Scientist: One loop serine stands out in an otherwise helical site on our target, an anti-sigma factor antagonist from Bacillota. The target sequence is: MSLEVSKKYQEEQNVWIIKPVGEVDIYTSEEFKTLLVQSIEEKKSDLIVDGENLDYIDSTGLGVLISALKKAKEYEKSISIINIKPSIKKLFELTSLNKVFTIKE

The binder is a nanobody, and it starts as: DVQLVESGGGLVQPGGSLRLSCAASGRINGDYVLGWFRQAPGKEREFIGAIILAIGHTYYALSEKGRFTISRDNSKNTLYLQMNSLRPEDTAVYYCAASTDVLADDKRTVEYWGQGTLVTVSS

Predicted starting complex, target first:
Amino acid sequence: MSLEVSKKYQEEQNVWIIKPVGEVDIYTSEEFKTLLVQSIEEKKSDLIVDGENLDYIDSTGLGVLISALKKAKEYEKSISIINIKPSIKKLFELTSLNKVFTIKE
Amino acid sequence: DVQLVESGGGLVQPGGSLRLSCAASGRINGDYVLGWFRQAPGKEREFIGAIILAIGHTYYALSEKGRFTISRDNSKNTLYLQMNSLRPEDTAVYYCAASTDVLADDKRTVEYWGQGTLVTVSS
Repeated sequence: MSLEVSKKYQEEQNVWIIKPVGEVDIYTSEEFKTLLVQSIEEKKSDLIVDGENLDYIDSTGLGVLISALKKAKEYEKSISIINIKPSIKKLFELTSLNKVFTIKE
Repeated sequence: DVQLVESGGGLVQPGGSLRLSCAASGRINGDYVLGWFRQAPGKEREFIGAIILAIGHTYYALSEKGRFTISRDNSKNTLYLQMNSLRPEDTAVYYCAASTDVLADDKRTVEYWGQGTLVTVSS
């Protein structure tokens, strides 16, 4: 399992754009969690996860996003998810997390 | 060394209501998801619903028809399951569960189980 993540901070909106490439699962989740949480802490910012190249995410990966959201809420910020596959969108729907994260497209 | 103790099970008539409690203790913190499962005789243990403590989010299995409500005492680590309009097919052992992963139909993500409390719905 592999995961590469690119990130870009947009200063005018105070938001991180995070683009994971590959799979978020038990083998990659700790690295992804550290990156998300540290990015939010650094800028105390909103975060957008762009799932255009996100091939897979499971319950462990959802846990990473929840941890990041908890951190964002400490700074009264939020997390948006965009460009995810229908199969990944279904995972959010099964847990009603589509009502907690802003899911687009 | 998380401990979960269910209570409130018993015999109830069809159409009745029952409130189950789960007292959670030990090394439980805000990173846990707490939830309810049930197991009817001869069937697999099935997910009912859960609360994600970190963000205060409750959710239910897609098969849940709105008769059950999960809630939590904000000052205590106590999880509740309010069951209304009970039917004979709700007869099962009800289990409290805890995990640092999101809970759903996959029982393998559960880290801790309670001992269960029996609910019997019979006329």

Colleague: Every structure here is computed, and every verdict on binding is drawn from those models, with nothing measured. Numbering runs sequentially along each chain rather than following an antibody scheme. Each variant is built on the best design so far, the reference, and compared with it. The starting nanobody has no reliable placement on the target.

Scientist: Assuming the His57→Leu variant were built, would it beat the reference at binding?

Colleague: Probably not; it is predicted to fall short. This CDR2 position trades a ring that can hydrogen bond for a purely hydrocarbon side chain. Neither version docks convincingly, so I can't name a lost contact.

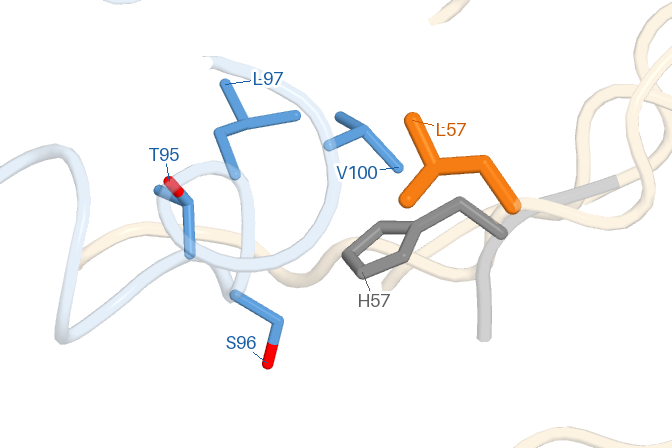
His57→Leu, with the old side chain in gray, the new one in orange, and target Thr95, Ser96, Leu97 and Val100 in blue. Here and below, any dashes link polar atoms that lie close in one sampled model; only those that persist from model to model count as bonds in the text.

Scientist: Does the nanobody bind better with Ile52→His?

Colleague: No, the prediction is worse. A branched hydrophobic side chain in CDR2 becomes a more polar ring, and the binder's placement stays uncertain.

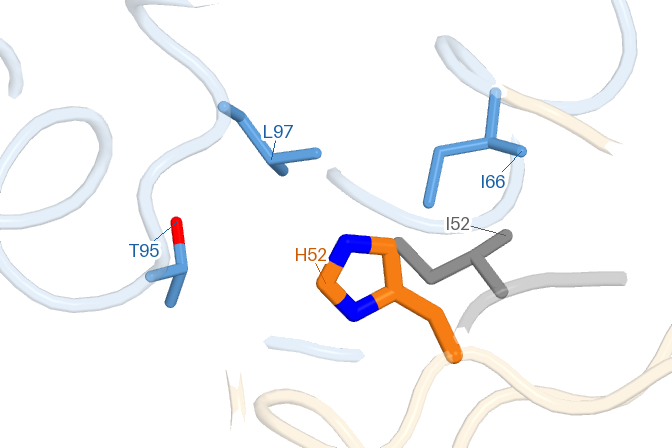
Ile52→His, with target Ile66, Thr95 and Leu97.

Scientist: If we introduced Ile52→Arg, should we expect an improvement?

Colleague: No, expect a decline. Both replacements add polarity, which suggests that position 52 prefers a hydrophobic residue, though there are no dependable contacts to confirm it.

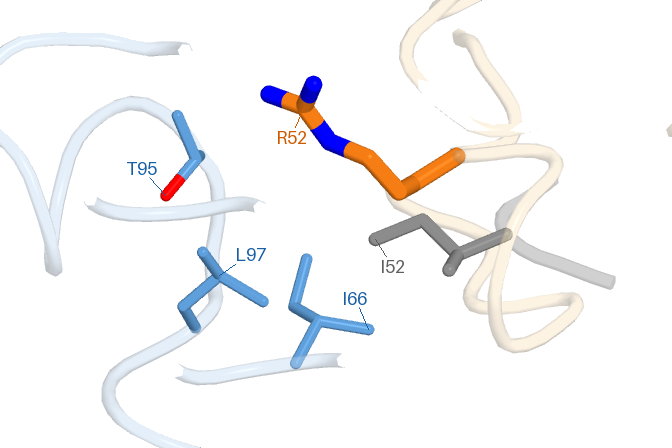
Ile52→Arg, with target Ile66, Thr95 and Leu97.

Scientist: Would a Tyr59→Asn variant outdo the reference?

Colleague: Probably not; it ranks lower. The small amide gives up a broad aromatic surface in CDR2, but without a settled pose the cause remains open.

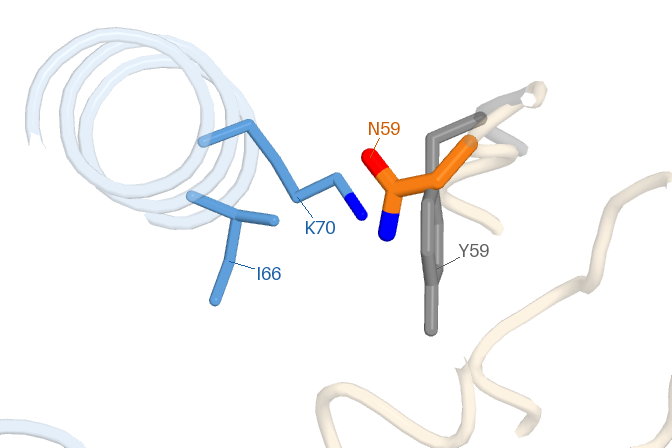
Tyr59→Asn, with the old binder laid onto the new pose beside target Ile66 and Lys70.

Scientist: Is binding better with Asp31→Glu?

Colleague: No, it is predicted to be about the same. The longer acid in CDR1 does form a modelled salt bridge with target Lys33, where before there is no trustworthy pose. That brings no clear advantage, so the reference keeps Asp31.

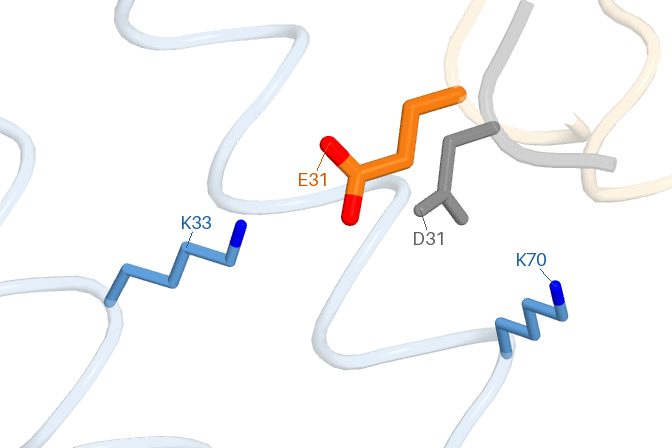
Asp31→Glu, with target Lys33 and Lys70.

Scientist: If we combined Asp31→Glu with Tyr59→Thr, should we expect a gain?

Colleague: No, expect a loss. The pair has no reliable pose. Since Glu31 alone is roughly neutral, suspicion falls on replacing the CDR2 tyrosine.

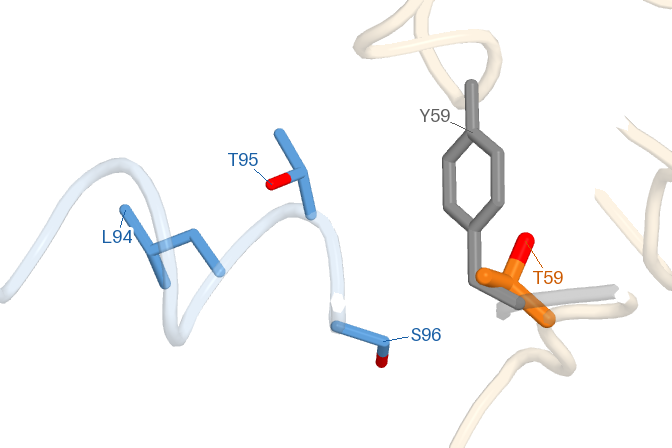
Tyr59→Thr in the double variant, with target Leu94, Thr95 and Ser96.

Scientist: Assuming we built His57→Tyr together with Asp101→Glu, would that beat the reference?

Colleague: Probably not; it is expected to do worse. The mutations enlarge a ring in CDR2 and lengthen an acid in CDR3. The docking is still unresolved, and I can't divide the blame between them.

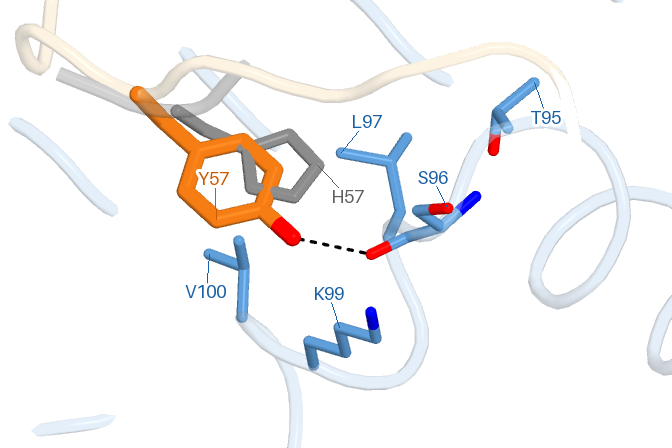
His57→Tyr, with target Thr95, Ser96, Leu97, Lys99 and Val100.

Scientist: Does Tyr59→Thr on its own improve binding?

Colleague: No, it is predicted to weaken it, again with no firm placement. Two small polar replacements now rank below tyrosine, so I infer that the large ring is useful here.

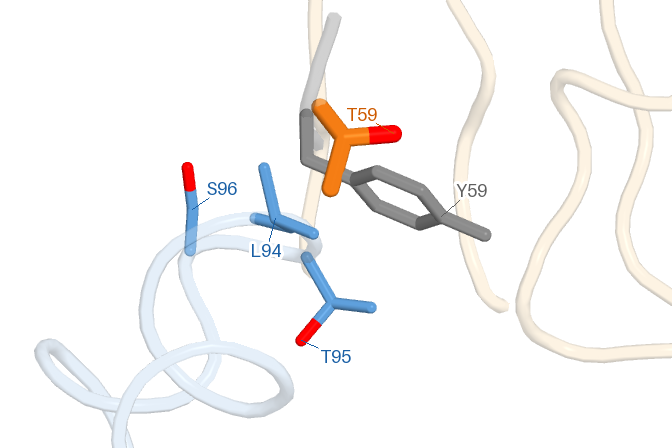
Tyr59→Thr alone, with target Leu94, Thr95 and Ser96.

Scientist: Should we expect an improvement from Gly30→Gln plus Ala54→Glu?

Colleague: No, expect a decline. Two small residues, in CDR1 and CDR2 respectively, become long and polar, and one gains a charge. The models are too uncertain to say which matters.

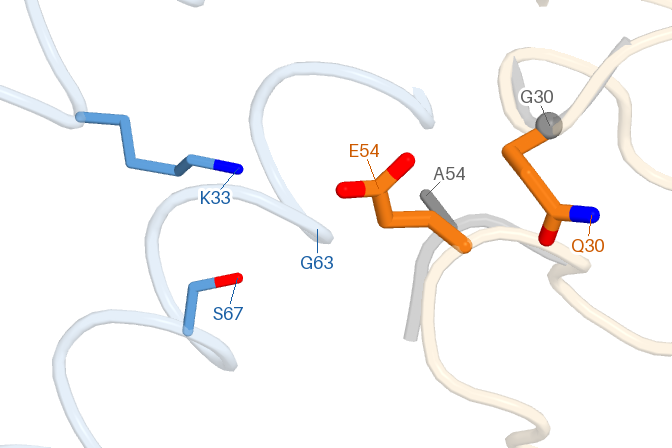
Gly30→Gln and Ala54→Glu, with the old binder laid onto the new pose beside target Lys33, Gly63 and Ser67.

Scientist: Would a Gly30→Val variant bind better than the reference?

Colleague: Probably not; its predicted binding is poorer. Valine restricts the backbone far more than glycine does, which might hinder CDR1, but no credible pose supports that guess.

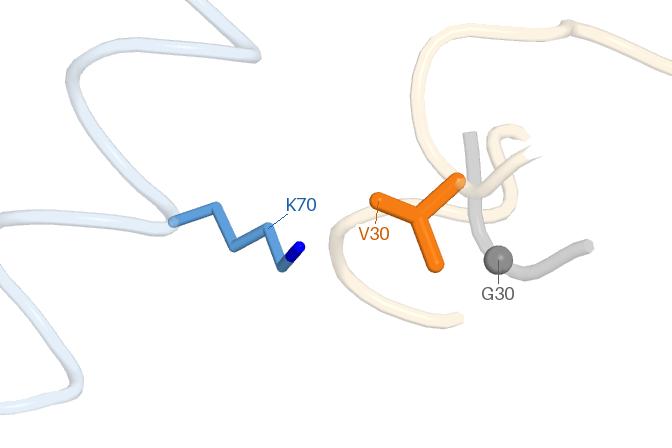
Gly30→Val, with target Lys70.

Scientist: Does the nanobody bind better with Thr109→Arg?

Colleague: Yes, far better in the prediction. The previously unplaced binder now has a defined pose, in which Arg109 of CDR3 forms a salt bridge with target Asp58 and hydrogen bonds to target Ser59 and Thr60. Arginine offers reach, positive charge and several hydrogen bond donors, which plausibly let it anchor on a polar patch that threonine can't span. This variant becomes the reference.

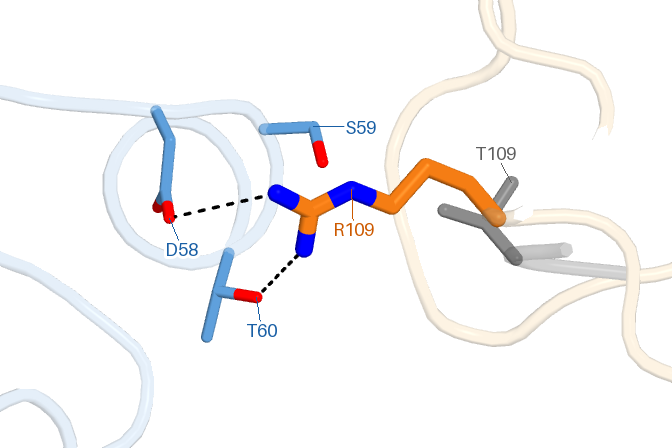
Thr109→Arg, with target Asp58, Ser59 and Thr60.

Scientist: If we now introduced Ile55→Leu, should we expect the binder to improve?

Colleague: No, expect a steep decline. Either side chain at this CDR2 position rests against target Ile66 and Leu69, but with leucine the binder's His57 loses its packing against target Leu97. Moving the branch point probably shifts the loop, so even a conservative swap can cost a neighbour its contact.

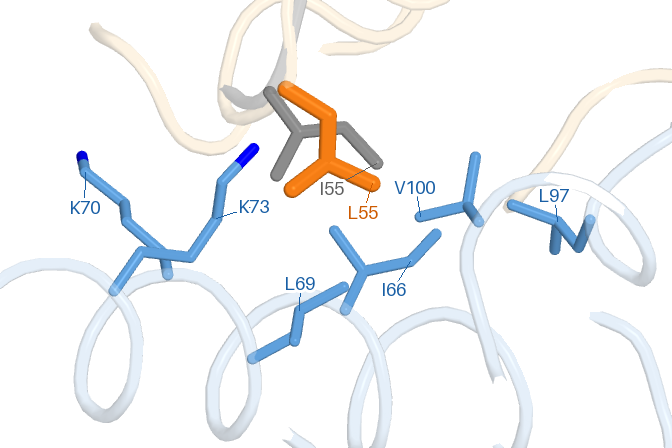
Ile55→Leu, with target Ile66, Leu69, Lys70, Lys73, Leu97 and Val100.

Scientist: Assuming the Ala54→Asp variant were built, would it beat the reference?

Colleague: Probably not; it is predicted to fall far short. Ala54 in CDR2 only grazes target Ile66 and Lys70, whereas aspartate makes a salt bridge with that lysine. The contacts alone don't explain the drop. Perhaps stripping water from a charge beside a hydrophobic surface costs more than the bridge returns.

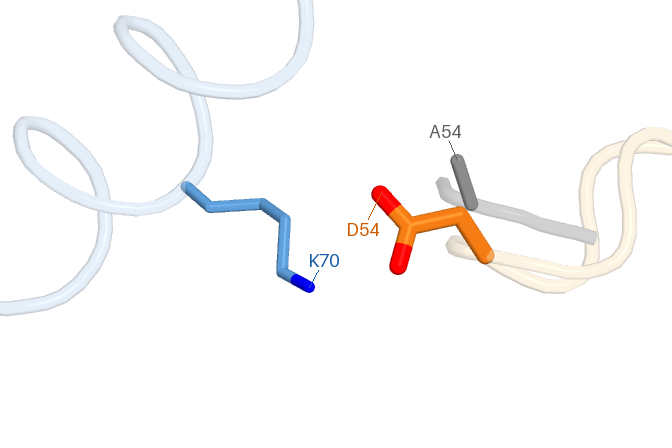
Ala54→Asp, with the old binder laid onto the new pose beside target Lys70.

Scientist: Is binding better with His57→Asn and Val102→Ser together?

Colleague: No, it is predicted to be much worse. In the reference, His57 hydrogen bonds to the backbone of target Thr95 and Ser96 and lies against target Ser96, Leu97 and Val100. Val102 in CDR3 presses on target Leu62 and Thr95. With both replaced, the pose becomes unreliable, and either mutation could be responsible.

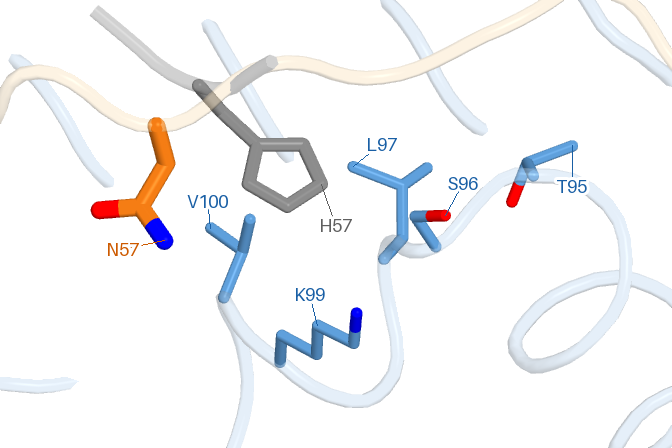
His57→Asn, with target Thr95, Ser96, Leu97, Lys99 and Val100.

Scientist: If we introduced just His57→Thr, should we expect a gain?

Colleague: No, expect a large loss. Changing this one residue is enough to leave the binder without a convincing placement. Histidine's flat ring supplies both hydrogen bonds and packing around target Ser96, and threonine is probably too short to do both jobs.

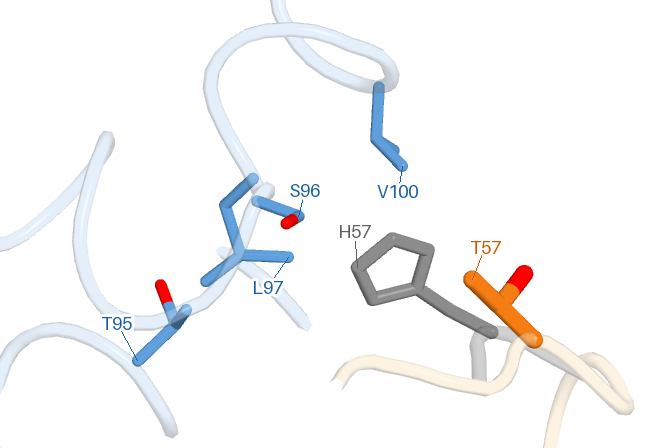
His57→Thr, laid onto the earlier design's pose beside target Thr95, Ser96, Leu97 and Val100.

Scientist: Would a Leu103→Phe variant outdo the reference?

Colleague: Most likely, yes; it is predicted to bind better, although the contacts don't show why. Leu103 in CDR3 just brushes target Thr95, and phenylalanine has no consistent partner. Elsewhere the binder even loses Asp101's hydrogen bond to target Thr60, Val102's packing against target Leu62, and Arg109's salt bridge with target Asp58. Phe103 joins Arg109 in the reference.

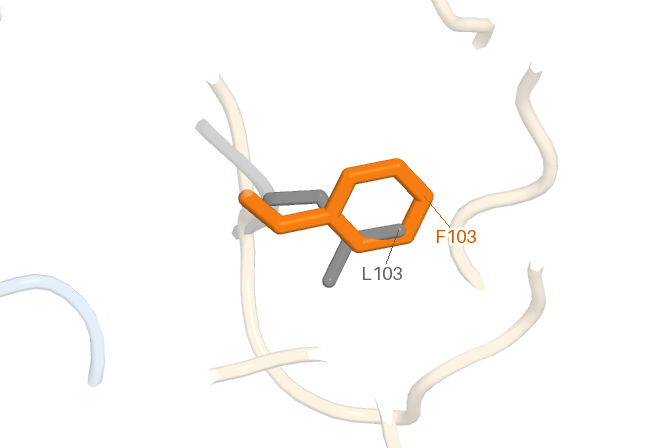
Leu103→Phe, with no target residue near enough to be drawn.

Scientist: Does the nanobody bind better with Ile55→Thr and Asp105→Asn?

Colleague: No, the prediction is far worse. Ile55 sits against target Ile66, Leu69 and Lys70, while Asp105 in CDR3 only skims target Leu94. The variant has no dependable pose. Losing hydrophobic bulk at position 55 is a plausible cause, but neither mutation appears alone.

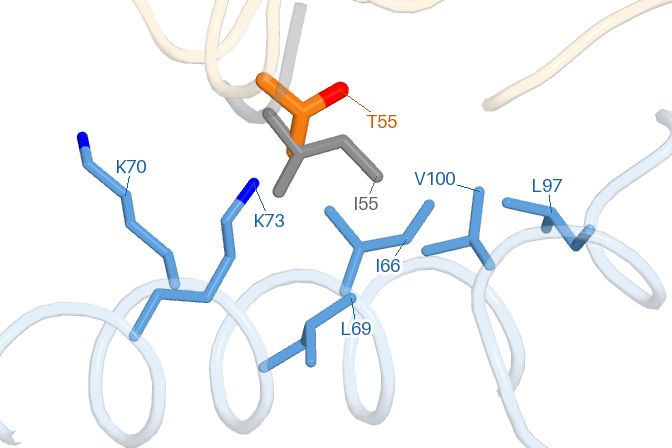
Ile55→Thr, laid onto the earlier design's pose beside target Ile66, Leu69, Lys70 and Lys73.

Scientist: If we introduced Gly30→Asp, should we expect an improvement?

Colleague: No, expect no meaningful change. Glycine makes no lasting contact from CDR1, and aspartate only just reaches target Lys70. The charges are complementary, but such a glancing encounter probably adds little. The reference stays as it is.

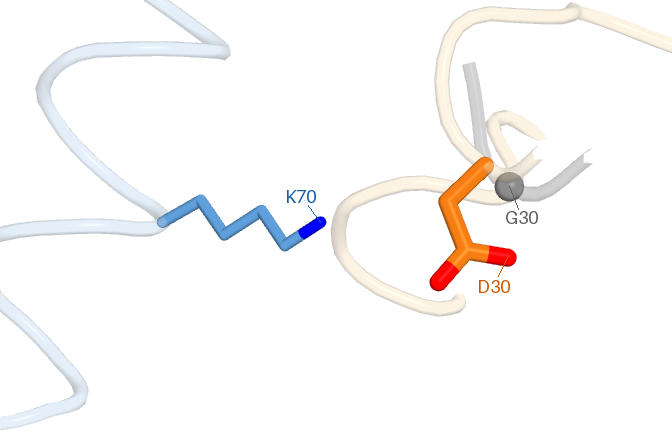
Gly30→Asp, with target Lys70.

Scientist: Assuming we built Gly30→Asp together with Asp105→Phe, would that beat the reference?

Colleague: Most likely, yes; predicted binding improves. Where Asp105 hardly meets target Leu94, Phe105 packs against both that leucine and target Thr95. Asp30, replacing a glycine with no steady partner, now forms a salt bridge with target Lys70. Other CDR3 contacts shift too: Phe103 settles against target Ser59 and Leu62, and Val102 exchanges target Thr95 for Ile66.

Since Asp30 alone changes little, Phe105 appears to make the difference, probably because a ring suits that largely nonpolar surface better than a carboxylate does. Asp30 may still contribute in its company, and both mutations are kept.

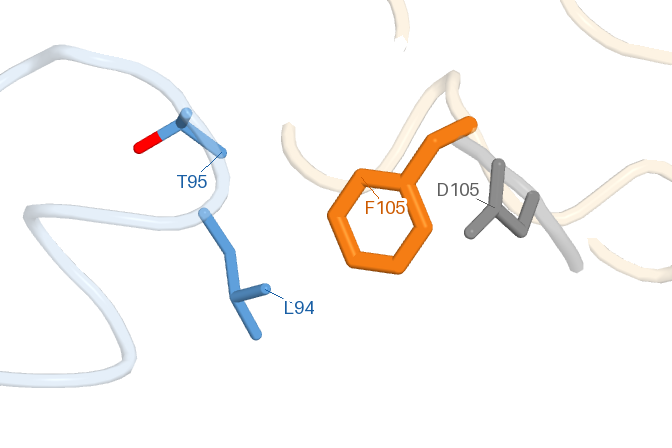
Asp105→Phe, with the old binder laid onto the new pose beside target Leu94 and Thr95.

Scientist: Which design comes out best overall?

Colleague: The one carrying Gly30→Asp, Leu103→Phe, Asp105→Phe and Thr109→Arg. It has a confidently modelled interface and is predicted to bind far better than the start. Its sequence is: DVQLVESGGGLVQPGGSLRLSCAASGRINDDYVLGWFRQAPGKEREFIGAIILAIGHTYYALSEKGRFTISRDNSKNTLYLQMNSLRPEDTAVYYCAASTDVFAFDKRRVEYWGQGTLVTVSS

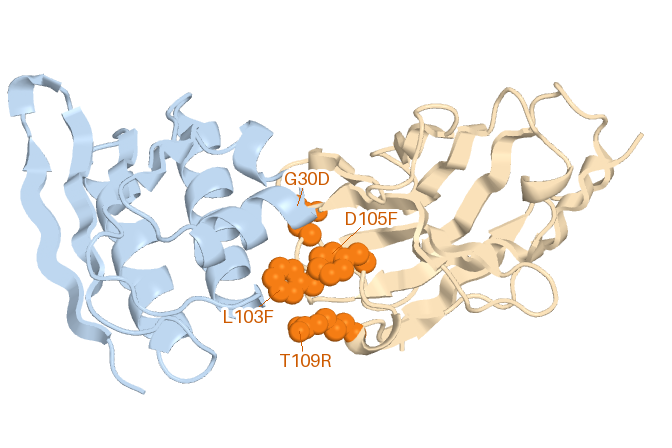
The whole final complex, with the target in pale blue, the binder in pale orange, and the side chains that differ from the start as orange spheres.

Scientist: So what does this target want from a binder?

Colleague: The predictions favor hydrophobic packing across its helices, supported by polar anchors. In CDR3, that means a long hydrogen bond donor at position 109, where arginine retains its bond to target Ser59, a partner it shares with the binder's Asp101. It also means aromatic rings: Phe103 covers target Ser59, Leu62, Leu91 and Thr95, and Phe105 covers target Leu94 and Thr95. Beside them, Val102 meets target Ile66.

In CDR2, the models favor isoleucine at positions 52 and 55, both against target Ile66. Ile55 also reaches target Leu69 and Lys70, and its backbone hydrogen bonds to target Lys73. Tyr59 rests on target Thr95, while His57 combines packing with hydrogen bonds to the target backbone around Ser96. In CDR1, an acid at position 30 can pair with target Lys70, though it shows no clear benefit alone.

The predictions argue against replacing His57, putting polar residues at 52, shrinking Tyr59, adding an acid at 54, or even changing the branching at 55. A new salt bridge is no guarantee of better predicted binding on this target, so a designer should preserve the fit of CDR2 while building up the contacts of CDR3.